# Side-chain changes in a minibinder against a DUF2846 domain-containing protein

A surface that mixes charged, polar and greasy groups is an awkward thing to bind, because a side chain that complements one group may sit badly beside its neighbor. The site considered here, on a DUF2846 domain-containing protein from a Gemmatimonadaceae bacterium, is such a surface. All structures and binding effects below are model predictions, and none is an experimental result.

The target sequence, which may cover only one domain, is: MSPRSLGAALVTAALLVTGCGPHRGPASSQYAFVVFTNESLNQADVYAFGTAGDRVRLGTVFGAHTDTLRLDLRTISGSGTLSVRARIIATGRTPGTGQVLVHPGDYLRVTLPSSENMLTALVAQRPDST

The starting design, an 87-residue minibinder, is: SSKEAAREIRRDLRYLQKKLDYIERRDPSLAADVEKLRKKLRKLRREFRRAKRRRGGGVSEEDAERLTKQIRELNSEANKLQQKIKQ

This is the structural model for those sequences.
């Protein structure tokens, strides 16, 4: 984090007045997490779509891998209402979820099955530590 | 967009290279078949470079459609070969 970014954070803290101790930054309180399990052989580019049809690329998940992708809820329309789609590399398929509602801190578990026909999705709160 | 399509194609070509390398590592008896597909991949890479040169780093919609179709065909061949890997 650059010194300029730290300066911006200090200004934010000053605007909170009366000096509460450090809190978790706004960035962590504004994210949801997409846990994407790719059960297919093909790499998937993963996108989130807002309610206005805007999209953001979350990342790429290789075949037979699971990755946790961070979604900044400020970057898409819909106040946490979104869908996830996968562009399955070199197949022309773009399966997606239906619309789901997520809140900051939620984990959305998305699976691309080996059939590549659809995405399944479950919303969960932050996973337990072991 | 023209540059987004180019990024997608570059990722696809990278993926195909990794898949072919994996197939040969797992089953060296398929090396001749893998080499045939590597030759096709090298041709696709040359075509992609030419397409990017025409558009200053992006690709036209026509070139993107053509390259993506060829990539899809090559990926299908690679998947068939991957299914031949002995356990």
């Amino acid at each position: 984090m650059s010194p300029r970014s730290l300066g911006a954070a200090l200004v934010t803290a000053a605007l909170l007045v009366t000096g509460c101790g450090p809190h978790r930054g706004p960035a962590s309180s504004q994210y949801a997490f997409v846990v994407f399990t790719n059960e297919s052989l093909n790499q998937a580019d993963v996108y989130a779509f807002g309610t206005a049809g805007d999209r953001v690329r979350l990342g790429t998940v290789f075949g037979a891998h699971t990755d946790t992708l961070r979604l900044d809820l400020r970057t898409i329309s819909g106040s946490g209402t979104l869908s996830v789609r996968a562009r399955i590399i070199a197949t022309g398929r773009t399966p997606g979820t239906g619309q789901v509602l997520v809140h900051p801190g939620d984990y959305l578990r998305v699976t691309l099955p080996s059939s590549e026909n659809m995405l399944t999705a479950l919303v969960a709160q932050r996973p337990d530590s072991t | 967009s023209s540059k987004e399509a180019a990024r997608e194609i570059r990722r696809d070509l990278r993926y195909l290279q990794k898949k072919l390398d994996y197939i040969e590592r797992r089953d060296p008896s398929l090396a001749a078949d893998v080499e045939k597909l590597r030759k096709k991949l090298r041709k696709l890479r040359r075509e992609f470079r030419r397409a990017k040169r025409r558009r200053g780093g992006g690709v036209s919609e026509e070139d993107a459609e053509r390259l993506t179709k060829q990539i899809r065909e090559l990926n299908s061949e690679a998947n068939k070969l991957q299914q031949k890997i002995k356990q």

The target's strands present acidic D45 and basic R55, R57 and R87, together with Y47, T60 and H65. Its loops contribute L41, N42, Q43, F62, G63 and the stretch from I89 to G92.

From helix 1 of the starting binder, E4 forms a salt bridge with target R55, and E8 lies against R87. Binder R11 pairs with target D45 while resting on the like-charged R57, binder D12 pairs with R87 and touches I89, and binder Y15 leans on Q43. From helix 3, R72 meets target A90 and N75 hydrogen-bonds to target N42. Each variant swaps binder residues and is compared with the running best.

## 1. R7E

R7E reverses a charge on helix 1, at a residue with no lasting contact with the target. Predicted binding is stronger, and the swap is carried forward. E7 makes no stable contact either, but its neighbor E8 gains a salt bridge with target R55. A more negative helix plausibly suits the nearby target arginines.

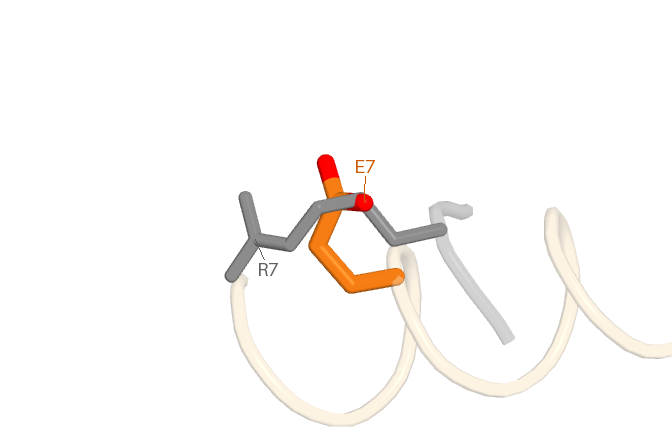
The R7E swap, with no target residue near enough to draw; close-ups show the old side chain in gray, the new in orange and target residues in blue. Here and below, any dashes link polar atoms that lie close in one sampled model; the text follows the consensus of the predictions, so the two can differ.

## 2. E8P/R11L

Binder E8 pairs with target R55 and R87, while R11 pairs with D45 and lies against R57. Both hydrogen-bond to target Y47. The double swap is predicted to weaken binding and is dropped. The variant has no reliable placement on the target. Proline may disturb the helix, and neither new residue can form a salt bridge, but their effects cannot be separated.

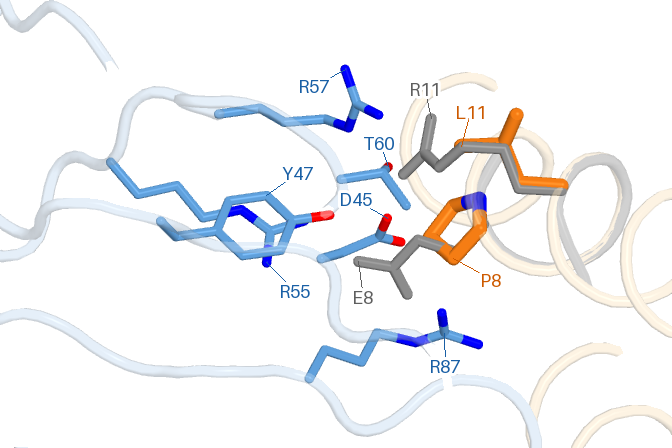
E8P/R11L overlaid on the earlier pose, with target D45, Y47, R55, R57, T60 and R87.

## 3. R11D

This swap places an acid where the binder's arginine contacts target D45, Y47 and R57. Predicted affinity decreases, so R11 stays. No trustworthy pose emerges. In this arrangement, an aspartate would probably exchange attraction to D45 for repulsion.

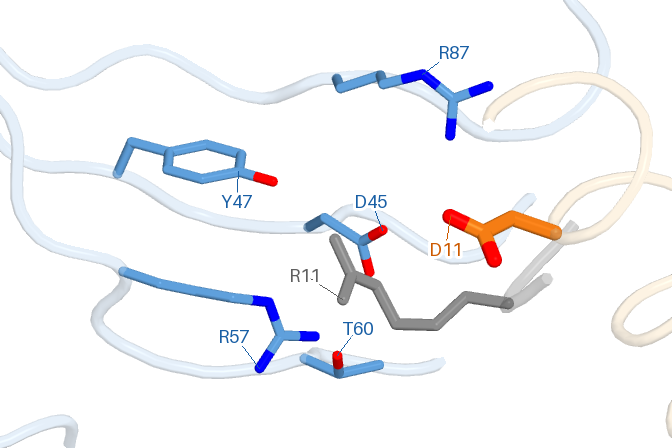
R11D with target D45, Y47, R57, T60 and R87.

## 4. Y15I/R72Q

Binder Y15 hydrogen-bonds to target N42 and rests on Q43 and I89, and binder R72 touches T91. Together the swaps are computed to be unfavorable, and neither is kept. The binder's position becomes uncertain. Both new side chains are shorter and might lose contact with the loops, though either swap could be responsible.

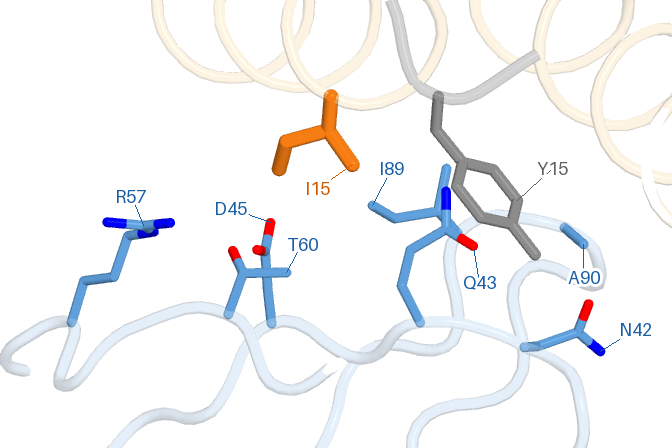
Y15I with target N42, Q43, D45, R57, T60, I89 and A90.

## 5. D12S/N79Q

Binder D12 pairs with target R87, touches I89 and A90, and hydrogen-bonds to the A90 backbone. On helix 3, N79 hydrogen-bonds to target N42. Predicted binding is much weaker, and the running best stands. The variant cannot be placed with confidence. Serine lacks the charge to pair with R87, and glutamine may put its amide out of register with N42, but neither is tested alone.

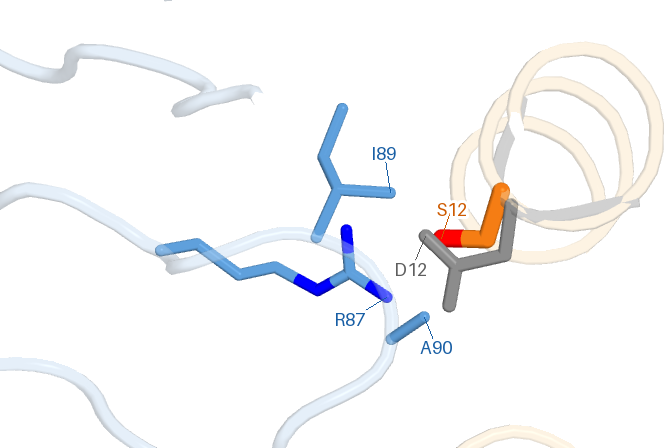
D12S overlaid on the earlier pose, with target R87, I89 and A90.

## 6. K18L

Binder K18, on helix 1, has no persistent partner on the target. Replacing it with leucine is predicted to strengthen binding, and the running best becomes R7E/K18L.

L18 also lacks a steady contact, yet the binder shifts. Its T68 now meets target A90 and its N79 meets L41, while E8 loses its bonds to Y47 and R55, and R72 leaves T91. The benefit seems indirect, perhaps arising from leucine's preference for helices or from the removal of a positive charge.

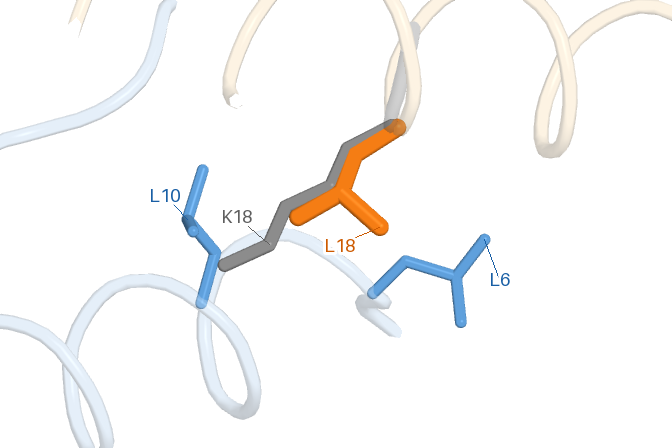
K18L, with the old binder overlaid on the new pose, and target L6 and L10.

## 7. R11D

In the shifted pose, binder R11 still pairs with target D45 and lies against R57. Here aspartate is computed to be strongly unfavorable and is discarded. D11 sits close to D45, so a salt bridge gives way to adjacent negative charges, the likely source of the penalty.

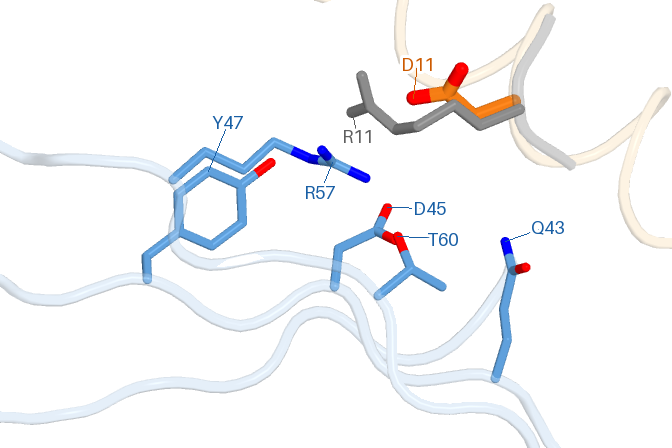
R11D with target Q43, D45, Y47, R57 and T60.

## 8. Y15P/L16W

Binder Y15 now hydrogen-bonds to the backbone of target L41 and contacts Q43, F62 and I89. Binder L16 also touches I89. Predicted affinity decreases sharply, and both swaps are dropped. No dependable pose is found. Proline within helix 1 may distort its backbone, and tryptophan may crowd I89, so the cause remains ambiguous.

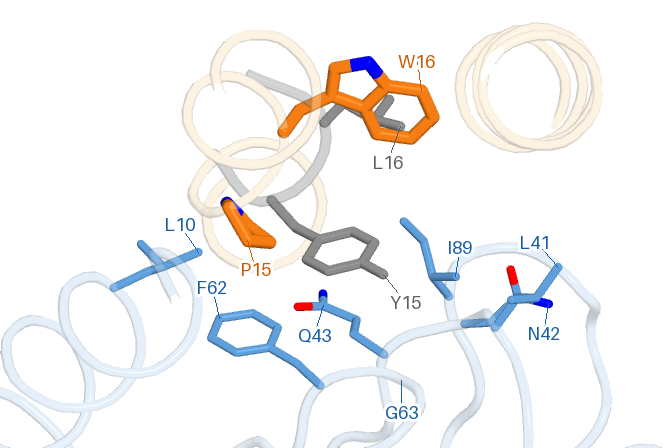
Y15P/L16W overlaid on the earlier pose, with target L10, L41, N42, Q43, F62, G63 and I89.

## 9. R11D/Y15A

This variant replaces both the arginine paired with target D45 and the tyrosine lying among Q43, F62 and I89. Predicted binding is far weaker, leaving the running best unchanged. The binder has no well-defined placement. Since R11D alone is already very costly in this background, the result says little about alanine at position 15.

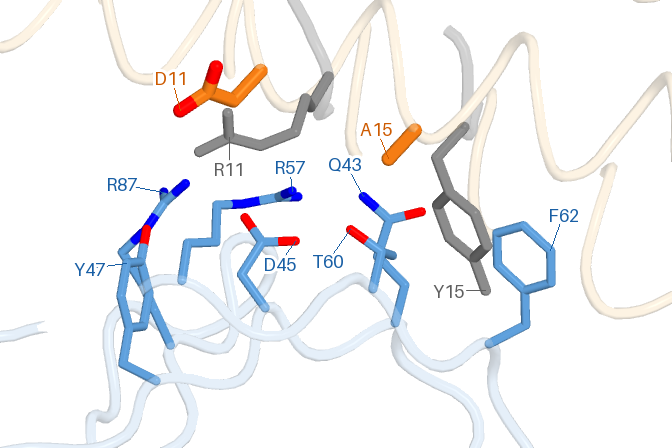
R11D/Y15A with target Q43, D45, Y47, R57, T60, F62 and R87.

## 10. R11D/T68Q

The swap of R11, the partner of target D45, is combined with one at binder T68, which touches target A90. The pair is predicted to weaken binding and is not retained.

D11 again lies near D45, and Q68 finds no regular partner. As the binder shifts, D12 gains packing and a hydrogen bond at target A90, and Y15 bonds to N42. Binder L16 and I71 lose target I89, and R72 loses A90. The rearrangement appears not to offset the repulsion between the acids.

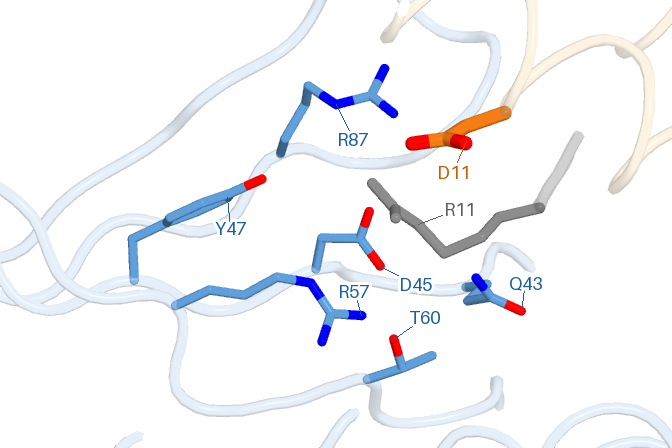
R11D with target Q43, D45, Y47, R57, T60 and R87.

## 11. R11H

Histidine replaces the binder arginine that lies between target D45 and R57. Predicted affinity decreases greatly, so the swap is abandoned. The modelled pose is unreliable. Shorter than arginine and mostly neutral, histidine probably cannot maintain the salt bridge to D45 that this arrangement uses.

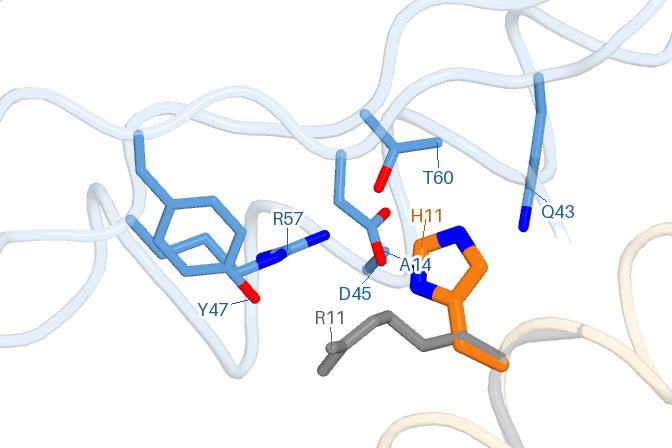
R11H overlaid on the earlier pose, with target A14, Q43, D45, Y47, R57 and T60.

## 12. Y15A/K19L

Binder Y15 bonds to the target's L41 backbone and contacts Q43, F62 and I89. One helical turn along, K19 only grazes L41 and N42. Predicted binding is much stronger, and both swaps join the running best.

The binder settles into a new position. A15 makes a backbone hydrogen bond with target Q43, L19 packs against Q43 and F62, and binder Y22 gains packing and a hydrogen bond with H65. Meanwhile, binder L16 leaves I89 and T68 leaves A90. R11 loses its salt bridge with D45 and now lies near target R55 as well as R57.

One reading is that the small alanine lets the helix reseat while leucine supplies a nonpolar partner for F62. Neither swap is tested alone, so the credit belongs to the pair.

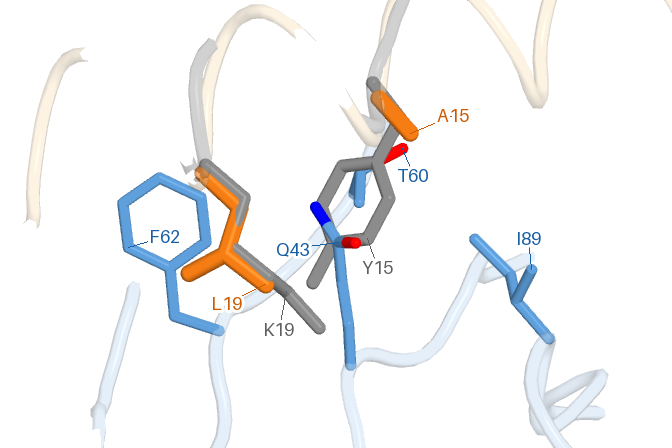
Y15A/K19L, with the old binder overlaid on the new pose, and target Q43, T60, F62 and I89.

## 13. R72K

Binder R72 rests on target A90 and T91. Lysine preserves its charge, but the swap is computed to be highly unfavorable and is not kept. The binder's placement becomes doubtful. Charge alone evidently does not suffice, and arginine's reach and broad, flat end may fit this loop better.

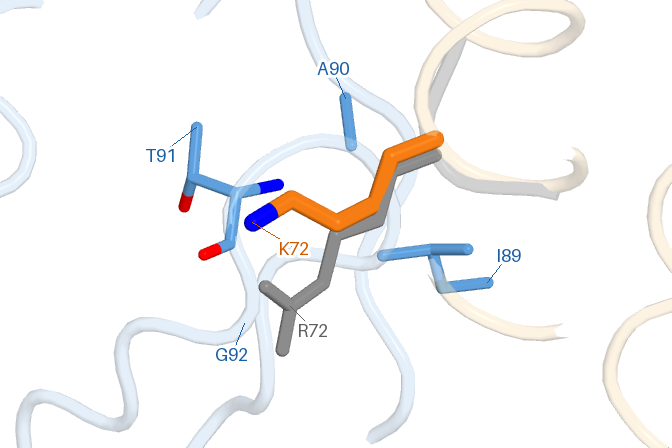
R72K overlaid on the earlier pose, with target I89, A90, T91 and G92.

## 14. R14D

Binder R14, on helix 1, makes no sustained contact with the target. Aspartate here is predicted to weaken binding severely, so R14 remains. No convincing pose results, and the contacts do not explain why. Aspartate's poor fit within helices is one possibility.

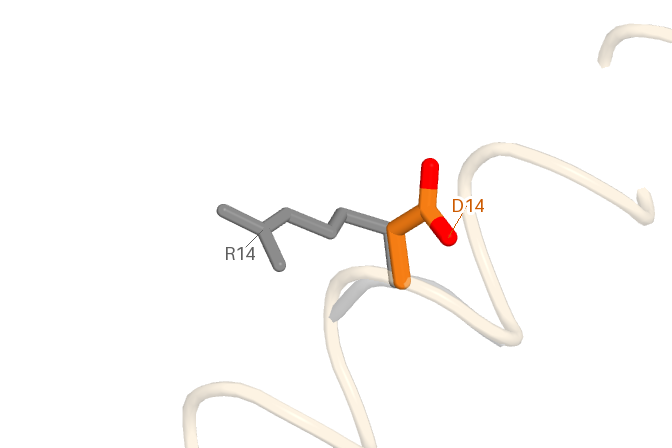
R14D overlaid on the earlier pose, with no target residue near enough to draw.

## 15. R11D

Binder R11 now rests on target R57 and lies near R55, with no salt bridge to D45. With aspartate, predicted binding is essentially unchanged, and the running best keeps its arginine.

D11 packs against R57 and forms a salt bridge with it, while binder A15 gains contact with target T60. The earlier penalty probably disappears because there is no longer a pairing with D45 to lose. Why the new salt bridge brings no net gain is unclear.

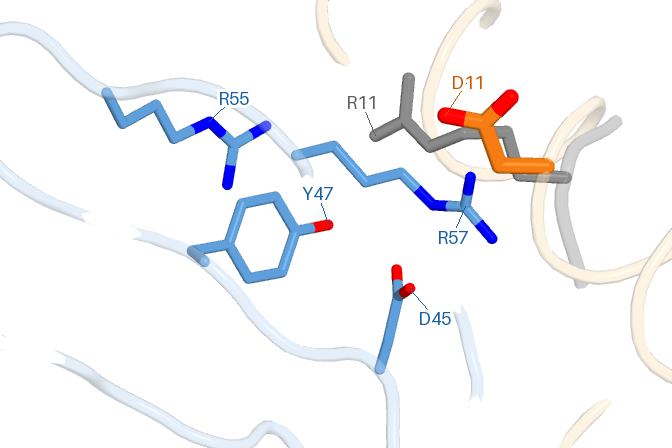
R11D with target D45, Y47, R55 and R57.

## 16. L19Y

Binder L19 sits against target Q43 and F62. With tyrosine in its place, predicted affinity decreases steeply, and leucine is retained. The variant has no credible pose. A larger, rigid ring bearing a hydroxyl may not fit the space that leucine fills.

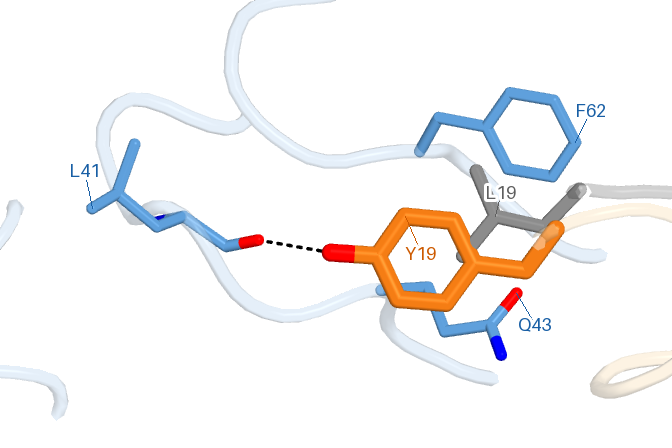
L19Y with target L41, Q43 and F62.

## What the target wants from a binder

The best design overall is R7E/Y15A/K18L/K19L, whose interface is modelled with confidence and whose predicted binding is much stronger than that of the starting design.

Its sequence is: SSKEAAEEIRRDLRALQLLLDYIERRDPSLAADVEKLRKKLRKLRREFRRAKRRRGGGVSEEDAERLTKQIRELNSEANKLQQKIKQ

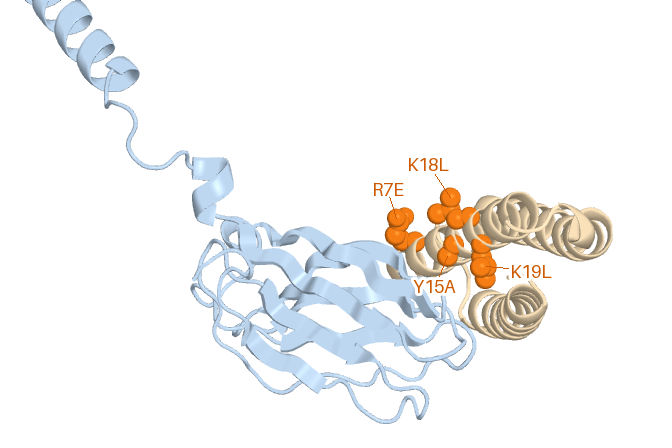
The final complex, with the target in pale blue, the binder in pale orange and side chains that differ from the start as orange spheres.

On helix 1, the predictions favor a small residue at position 15 together with leucine at 19, facing target Q43 and F62. Binder Y22 extends this patch to H65. The acids E8 and D12 pair with target R87, even though D12 lies near D45. Both are present in every improved design, but neither is tested alone. Glutamate at 7 and leucine at 18 are also favored, apparently through indirect effects.

On helix 3, the predictions favor arginine at 72, against target A90 and T91. Amide side chains complete the modelled interface: binder N75 bonds to Q43 and touches I89 and A90, N79 bonds to N42 and the Q43 backbone, Q82 bonds to the G63 backbone, and Q83 rests on L41. Their individual contributions are untested.

The predictions argue against tyrosine at 19, lysine at 72 and aspartate at 14, and, less cleanly, against proline in helix 1. The preference at position 11 depends on the pose. Arginine is favored while it pairs with target D45, and aspartate does about as well once that pairing is gone and it can pair with R57.